Engineer: How does a nanobody grip a patch that mixes charged side chains, nonpolar ones and exposed backbone? That is the problem posed by this target, a Gordonia protein with a putative pyridoxamine 5'-phosphate oxidase domain.

Target sequence: MSNDPVTVMTDDQAWEMLTGTVFGRVAVSVDDRPDIFPVNVHVDAAAGTILLRTAEGTKLSMMAVNSHVVFETDAFTSRVGWSVVARGRARVLVTTDEVLRADQTPLRPWIPTLKTQYVEITVDRVTGRRFTIGPEPQRIIS

Starting nanobody: EVQLVESGGGVVQPGGSLRLSCVASRILTDLDVMAWYRQTPGNQRDWLATIGTFDKEVYADSVKGRFTVSRDNAKNTVYLQMNSLRPEDTALYYCRDVTLNYWGQGTLVTVSS

Modelled complex:
Amino acid sequence: MSNDPVTVMTDDQAWEMLTGTVFGRVAVSVDDRPDIFPVNVHVDAAAGTILLRTAEGTKLSMMAVNSHVVFETDAFTSRVGWSVVARGRARVLVTTDEVLRADQTPLRPWIPTLKTQYVEITVDRVTGRRFTIGPEPQRIIS
Amino acid sequence: EVQLVESGGGVVQPGGSLRLSCVASRILTDLDVMAWYRQTPGNQRDWLATIGTFDKEVYADSVKGRFTVSRDNAKNTVYLQMNSLRPEDTALYYCRDVTLNYWGQGTLVTVSS
Repeated sequence: MSNDPVTVMTDDQAWEMLTGTVFGRVAVSVDDRPDIFPVNVHVDAAAGTILLRTAEGTKLSMMAVNSHVVFETDAFTSRVGWSVVARGRARVLVTTDEVLRADQTPLRPWIPTLKTQYVEITVDRVTGRRFTIGPEPQRIIS
Repeated sequence: EVQLVESGGGVVQPGGSLRLSCVASRILTDLDVMAWYRQTPGNQRDWLATIGTFDKEVYADSVKGRFTVSRDNAKNTVYLQMNSLRPEDTALYYCRDVTLNYWGQGTLVTVSS
């Protein structure tokens, strides 16, 4: 029915939406102080992982202290909006083999810098929502 | 309701090629996520390829390098180009509108010598 205002995605659908995305944002926290930053990502649904690349030293330090992170991505058209949230644990890839494997992914940073690190998020839980956008005022549902 | 109509399936010899098409009954945009799956008797549907936001292409390892997903939003159509086909590619192939969670009825591909 095209008039359902909010639909909860199945886990399978949410993972497929993640697989098809190129960017989003990662939320991190230390000592109940949250922070958030945009990232380009590569999602590997079979492995249950999200790969990102960042030169943000403060954010990398926060993930080393508290590995629990959230990745969120969304999009909307004039008719349909959706949001997917992936919760998991981050680790910085440090071994040569891990970095070489990550270099083979189609993941490029938006900002050209000399020092970037790969972060792999192992996803523990994914949730997604789809909502109908109409002519009336609307809110992004999260 | 969205309808997805797959076509282009058929019988082909090993090493051959086929191009599958999936026409959607709705406008597709660069923000839509579409995918291809296949199913053999007695098994669940296996994911093969996704074409995502801004035409990001992602492939299952079993088809990487042999299959190519693409789309033409002016025609509301998604394609799966299948090359170097093997007998184990024999299956019913499904298109999925992941954004709205609709499935097509499938098109049969048979690879036999």

Analyst: It has to cover the nonpolar surface while finding partners for the polar groups it buries. Every structure and binding effect here is computed, not measured. Numbering is sequential along each chain, not by an antibody scheme.

Engineer: Is the mutant with leucine 31 to aspartate and valine 98 to tyrosine a stronger binder?

Analyst: No, it is predicted to be weaker. Leu31 in CDR1 rests on target Ala75, while Val98 in CDR3 fits against target Gln13, Glu16 and Met17, its backbone hydrogen-bonding to Gln13. The mutant has no reliable pose, so a misplaced charge or an oversized ring is only a possible cause.

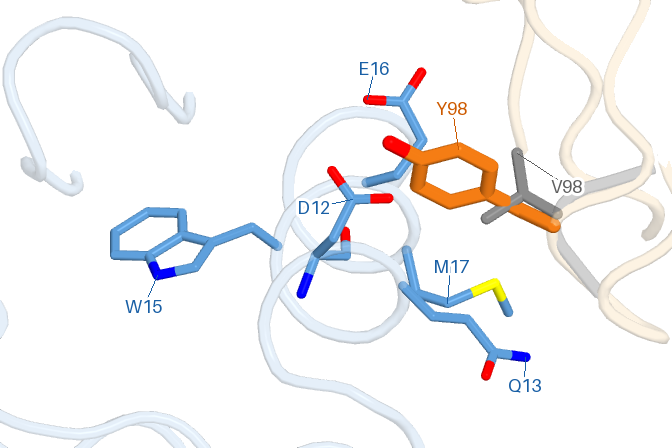
Valine 98 to tyrosine laid onto the earlier pose, with the old side chain gray, the new one orange, and target residues including Gln13, Glu16 and Met17 blue. These views use one predicted model apiece and draw its polar contacts as dashes; the text goes by what most predictions agree on, which may be fewer bonds.

Engineer: How would the binder fare with glycine 52 to lysine and lysine 56 to proline, both in CDR2?

Analyst: Likely worse. Gly52 grazes target Gly20, and Lys56 lies on target Val22 and hydrogen-bonds to the backbone of target Thr21 and Val41. No clear pose emerges. Lysine may crowd position 52, and proline cannot donate hydrogen bonds.

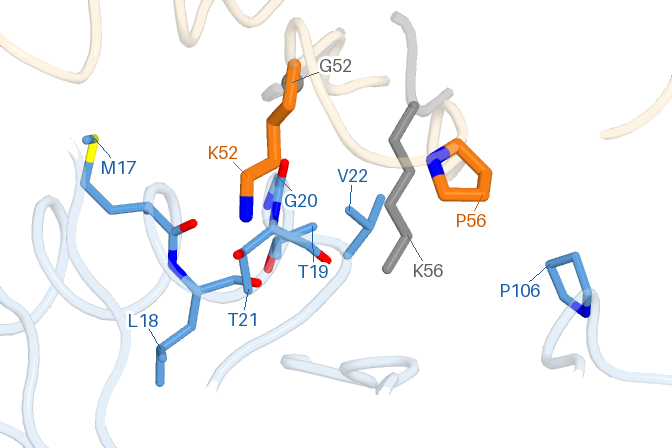
Glycine 52 to lysine and lysine 56 to proline on the earlier pose, near target Gly20 and Val22.

Engineer: How would you classify the effect of valine 33 to leucine with lysine 56 to valine?

Analyst: Detrimental, by prediction. Val33 in CDR1 sits against target Met17, where leucine may be too long. Valine at 56 cannot reproduce lysine's hydrogen bonds, but with the new contacts uncertain, either mutation could be responsible.

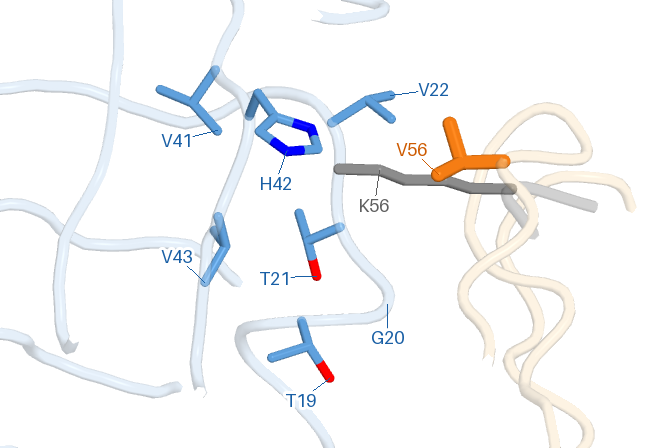
Lysine 56 to valine, with target Thr21, Val22 and Val41.

Engineer: Do leucine 31 to threonine and threonine 99 to asparagine give tighter binding than the running best?

Analyst: No, computed binding is weaker. Threonine offers target Ala75 less nonpolar surface than leucine. Thr99 in CDR3 bonds to target Gln13 through its backbone, which asparagine shares, so without a dependable pose that mutation's role is unexplained.

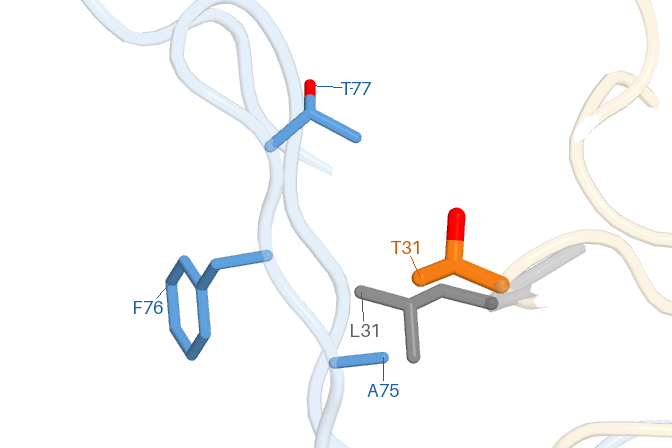
Leucine 31 to threonine, with target Ala75, Phe76 and Thr77.

Engineer: Is a mutant with leucine 31 to tyrosine and threonine 99 to tryptophan likely to gain or lose affinity?

Analyst: It is expected to lose affinity. Large rings might disturb the fit at target Ala75 or the backbone bond to target Gln13, though the mutant's placement is too uncertain to tell.

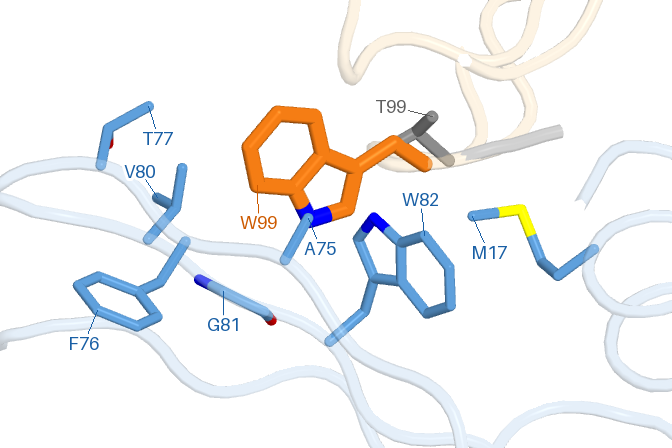
Threonine 99 to tryptophan, with target Met17, Val80 and Trp82.

Engineer: Does leucine 31 to histidine with threonine 99 to asparagine strengthen or weaken the complex?

Analyst: It weakens the modelled complex, leaving no settled pose. Histidine is a more polar neighbor for target Ala75 than leucine. Asn99 has now appeared in two losing mutants, but never alone.

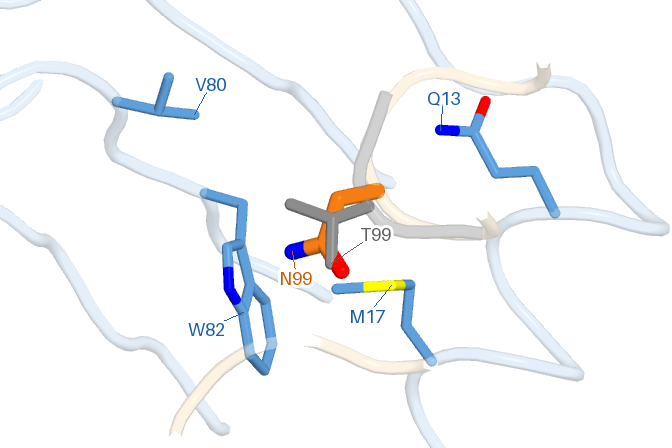
Threonine 99 to asparagine on the earlier pose, near target Gln13, Met17 and Trp82.

Engineer: Do arginine 96 to phenylalanine and leucine 100 to lysine make a stronger binder?

Analyst: No, the prediction is a weaker one. In CDR3, Arg96 forms a salt bridge with target Asp12, and Leu100 leans on target Val80 and Arg130. The new geometry is unresolved, but phenylalanine cannot keep the bridge, and lysine may repel Arg130.

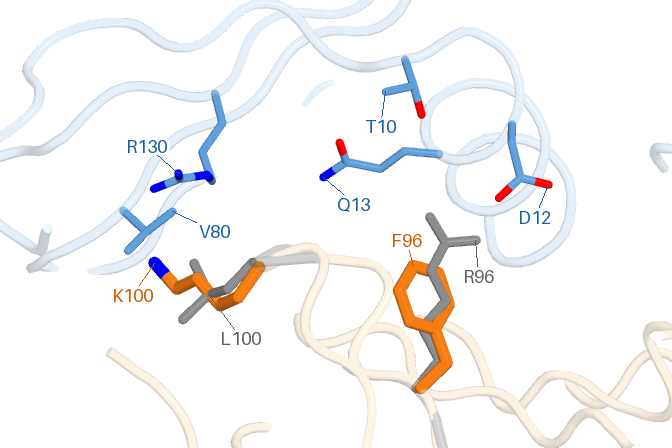
Arginine 96 to phenylalanine and leucine 100 to lysine on the earlier pose, near target Asp12, Val80 and Arg130.

Engineer: Were the binder to carry threonine 50 to lysine and arginine 96 to glutamine, how would it fare?

Analyst: Likely worse than the running best. Thr50 in CDR2 hydrogen-bonds to target Glu16. Lysine could in principle pair with that acid, but no trustworthy pose supports this, and glutamine removes the charge facing target Asp12.

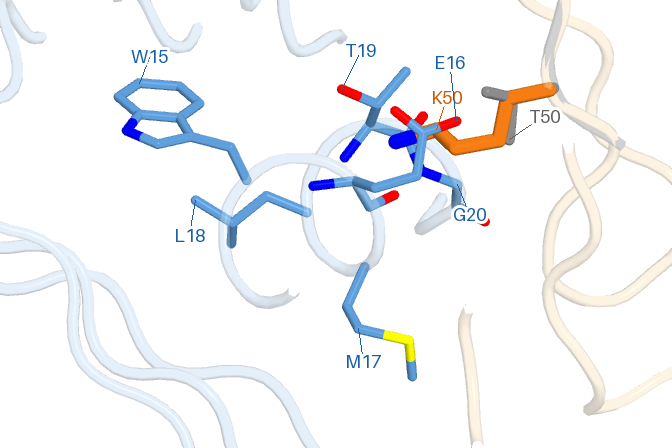
Threonine 50 to lysine on the earlier pose, near target Glu16 and Thr19.

Engineer: Is alanine 35 to lysine with valine 58 to glutamine enhancing, neutral or detrimental?

Analyst: The computed effect is detrimental. Ala35 in CDR1 just reaches target Glu16, and Val58 in CDR2 rests on target Thr19. The mutant cannot be placed reliably. Perhaps lysine lacks room, or flexible glutamine packs less well than valine.

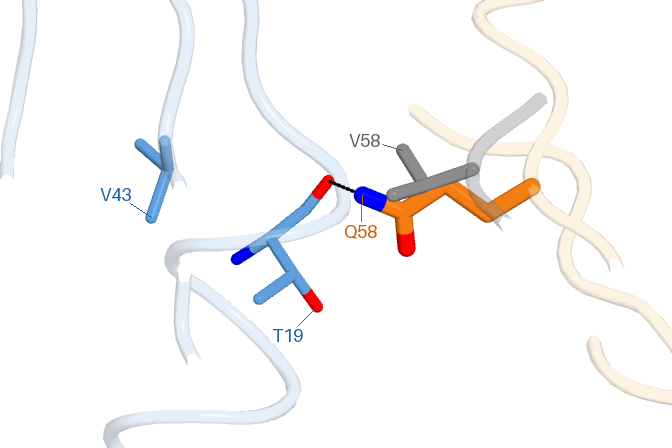
Valine 58 to glutamine, with target Thr19 and Val43.

Engineer: Does the mutant with lysine 56 to serine and threonine 99 to phenylalanine bind more tightly?

Analyst: No, predicted binding is weaker. Serine lacks lysine's reach toward target Thr21 and Val41, and a ring at 99 might pull the backbone away from target Gln13. The pose is too doubtful to show which matters.

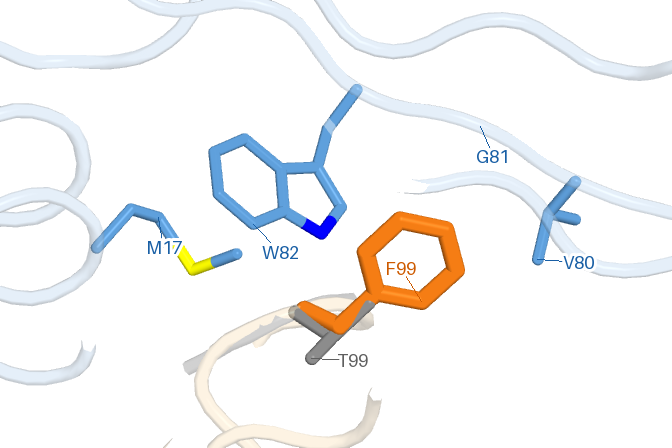
Threonine 99 to phenylalanine, with target Met17, Val80 and Trp82.

Engineer: Would arginine 96 to threonine with leucine 100 to phenylalanine gain or lose affinity?

Analyst: It is expected to lose affinity. Threonine cannot form the salt bridge to target Asp12, and phenylalanine may fit poorly against target Val80 and Arg130, though the new contacts are unknown.

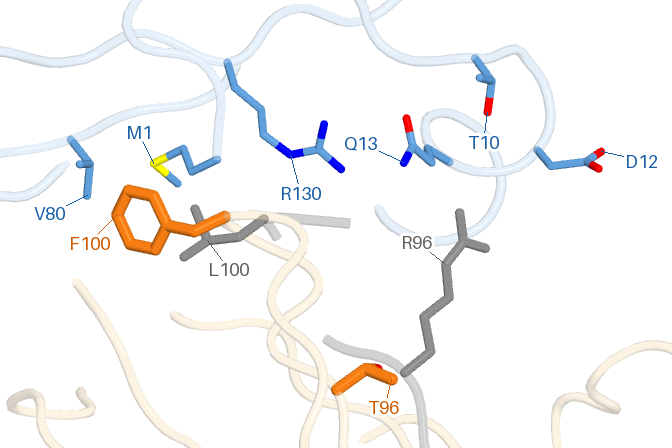
Arginine 96 to threonine and leucine 100 to phenylalanine, with target Asp12, Val80 and Arg130.

Engineer: Do valine 58 to isoleucine and arginine 96 to glutamine strengthen or weaken the complex?

Analyst: They are predicted to weaken it, and the pose is uncertain. Isoleucine adds little bulk beside target Thr19, so the lost salt bridge to target Asp12 is the more natural suspect. All four mutants replacing Arg96 lose, although each carries another mutation.

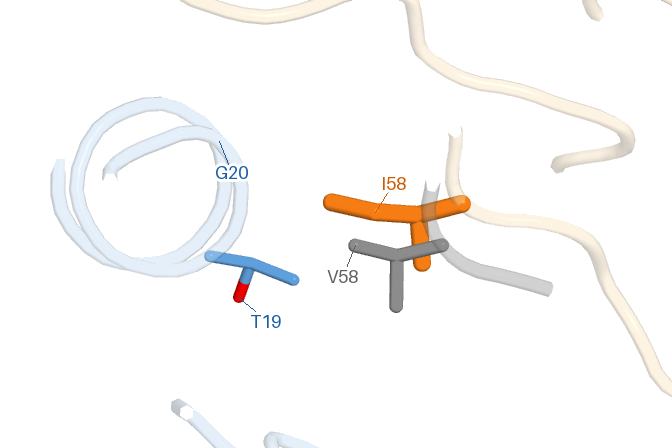
Valine 58 to isoleucine, with target Thr19 and Gly20.

Engineer: Is the mutant with phenylalanine 54 to isoleucine and lysine 56 to serine a stronger binder?

Analyst: No, it is modelled as weaker, so the starting design remains the running best. Phe54 in CDR2 only brushes target Val22, and serine probably gives up lysine's bonds to the target backbone. Without a credible pose, the contacts do not explain the loss.

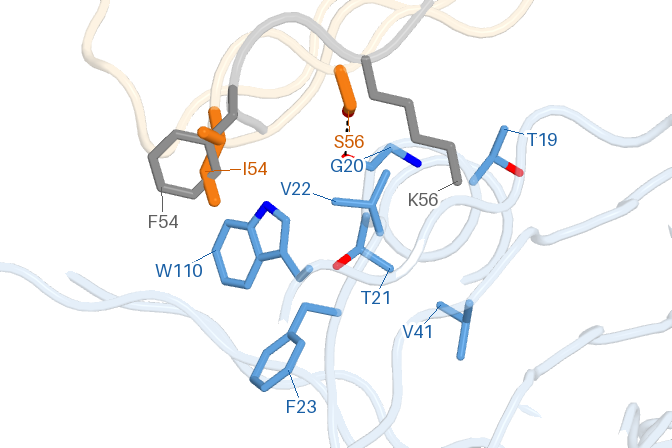
Phenylalanine 54 to isoleucine and lysine 56 to serine, with target Thr21, Val22 and Val41.

Engineer: How would the binder fare with threonine 53 to leucine and leucine 100 to isoleucine?

Analyst: Likely better, and this mutant becomes the running best. In CDR2, Leu53 loses threonine's side-chain hydrogen bond to target Gly20, but keeps the backbone-to-backbone bond there and still rests on target Trp82. Ile100 stays against target Arg130 while leaving Val80, and binder Thr50 gains packing on target Thr19. A better nonpolar fit may explain the gain, but neither mutation can be credited alone.

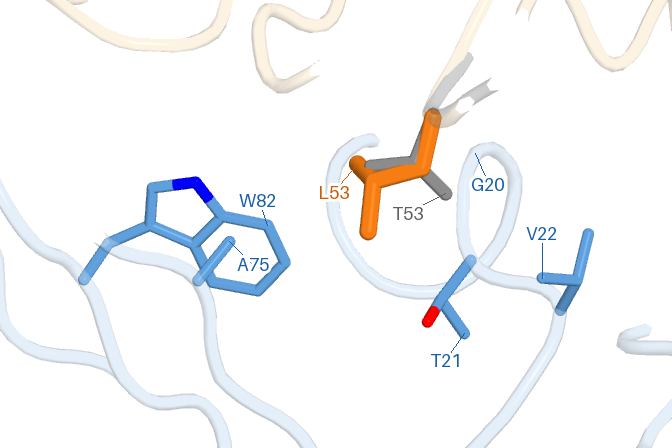
Threonine 53 to leucine, with target Gly20 and Trp82.

Engineer: On that design, how would you classify leucine 53 to threonine with lysine 56 to serine?

Analyst: Strongly enhancing, by prediction, so this is the new running best, with Ile100 retained. Thr53 recovers its side-chain bond to the backbone of target Gly20 and no longer packs against Trp82. Ser56 drops lysine's bond to target Thr21 and only skims Gly20 and Val22.

Elsewhere, the backbones of binder Val98 and Thr99 gain hydrogen bonds to target Arg130, although binder Arg96 now lies near that like charge. Binder Leu31 eases off target Ala75, and framework Tyr37 and Trp47 respectively lose packing and a hydrogen bond with target Glu16. The interface seems to resettle as a whole. Ser56 also appears in two losing mutants, so its value may depend on the accompanying residues.

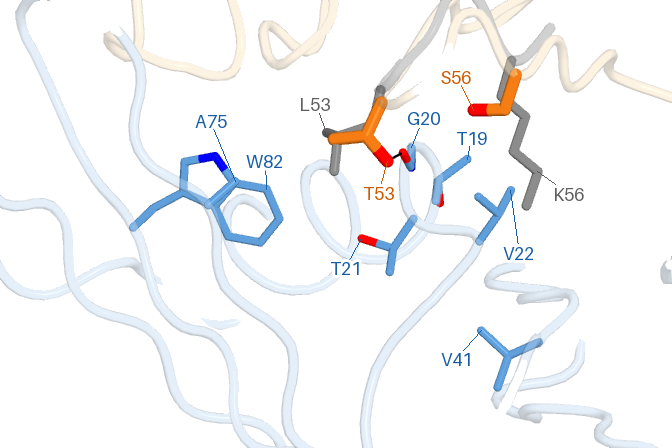
Leucine 53 to threonine and lysine 56 to serine, with target Gly20, Thr21, Val22 and Trp82.

Engineer: With leucine 31 to glycine and asparagine 101 to glycine, does it bind more tightly than the running best?

Analyst: No, computed binding is essentially unchanged, and neither mutation is kept. Leu31 by now only grazes the target around Ala75 and Trp82, whereas Gly31 makes a backbone hydrogen bond to Trp82. In CDR3, Gly101 gives up asparagine's hydrogen bond to target Gln13 and most of its contact with Arg130. Binder Ile27 and Asp32 gain contacts with target Ser78 and Thr77 respectively, and binder Arg96 is no longer close to Arg130. The gains and losses plausibly cancel.

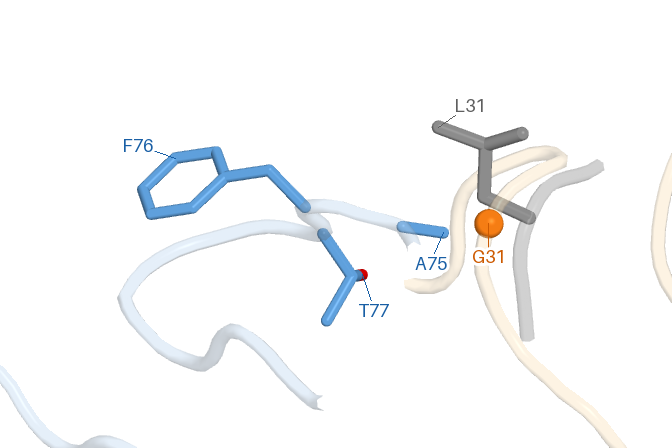
Leucine 31 to glycine, with target Ala75, Phe76 and Thr77.

Engineer: Is threonine 50 to proline with phenylalanine 54 to leucine likely to gain or lose affinity?

Analyst: It is expected to lose a great deal. Thr50 sits on target Thr19, while Phe54 makes only glancing contact with target Val22. No dependable pose remains. Proline may distort the strand leading into CDR2, or the ring at 54 may help shape the loop, since both mutants replacing it lose.

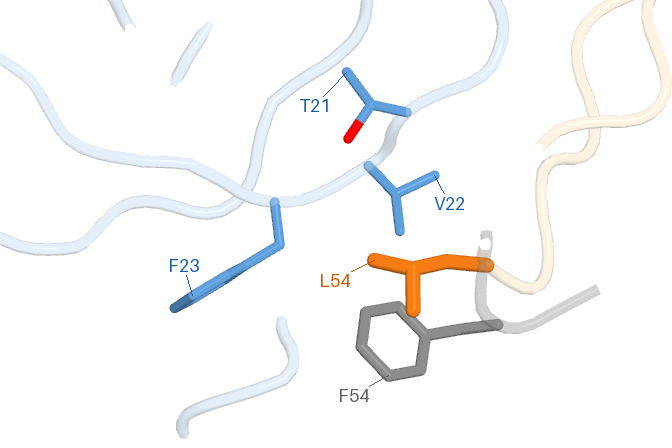
Phenylalanine 54 to leucine, with target Thr21, Val22 and Phe23.

Engineer: Do threonine 53 to valine and serine 56 to alanine strengthen or weaken the complex?

Analyst: They greatly weaken the predicted complex. Each removes a hydroxyl. Val53 keeps the backbone bond to target Gly20 and picks up Trp82, but loses the side-chain hydrogen bond, while Ala56 touches the target as lightly as serine. Binder Arg96 loses its salt bridge, which in the running best is with target Glu16, and binder Trp47 and Thr50 come off target Thr19. New contacts with target Ala75 and Glu16 apparently do not compensate. The hydroxyls may hold this arrangement in place, though the earlier gain with Leu53 suggests the one at 53 is not always needed.

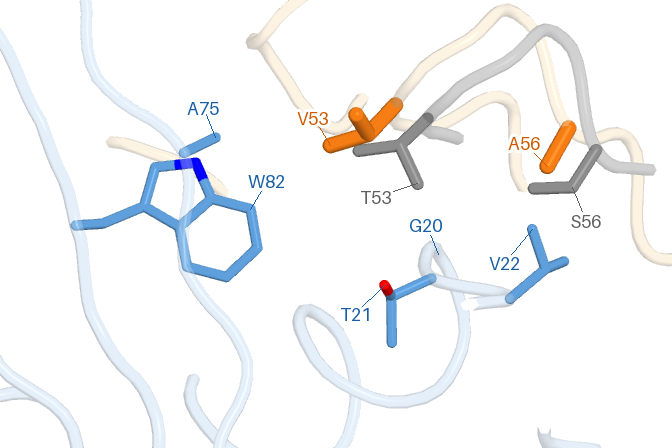
Threonine 53 to valine and serine 56 to alanine, with target Gly20, Val22 and Trp82.

Engineer: Which design is best overall?

Analyst: The one differing from the start by lysine 56 to serine and leucine 100 to isoleucine. It is predicted to be far better than the start, with moderate confidence in its interface.

Final nanobody: EVQLVESGGGVVQPGGSLRLSCVASRILTDLDVMAWYRQTPGNQRDWLATIGTFDSEVYADSVKGRFTVSRDNAKNTVYLQMNSLRPEDTALYYCRDVTINYWGQGTLVTVSS

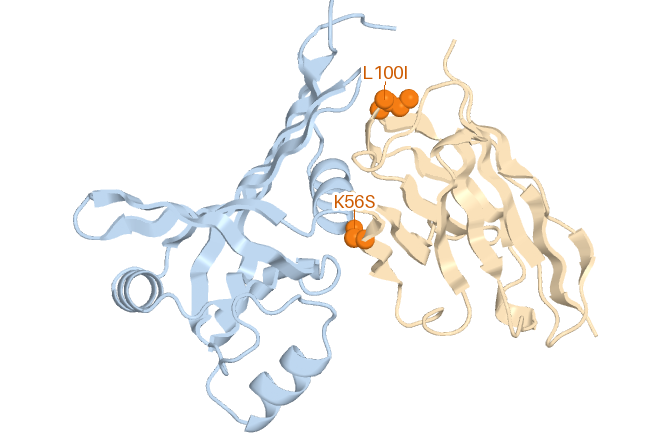
The whole final complex, with the target pale blue, the binder pale orange, and binder Ser56 and Ile100 as orange spheres.

Engineer: What does this target want from a binder?

Analyst: The predictions favor close packing along the target helix, with binder Val33 and Val98 on Met17, and binder Trp47, Thr50 and Val58 on Thr19. They also favor polar partners: binder Arg96 and Tyr37 for target Glu16, binder Thr53 for the backbone of target Gly20, and the backbone of binder residues 98 and 99 for target Arg130. The best combination has a small hydroxyl side chain at 56 and an aliphatic isoleucine at 100, against target Val80. Binder positions 31 and 101 tolerate glycine together in that setting.

They disfavor mutants that remove the charge at 96, put rings at 98 through 100, introduce lysine or proline at 50, or strip both hydroxyls from 53 and 56. Because the mutations come in pairs, each of these preferences remains an inference.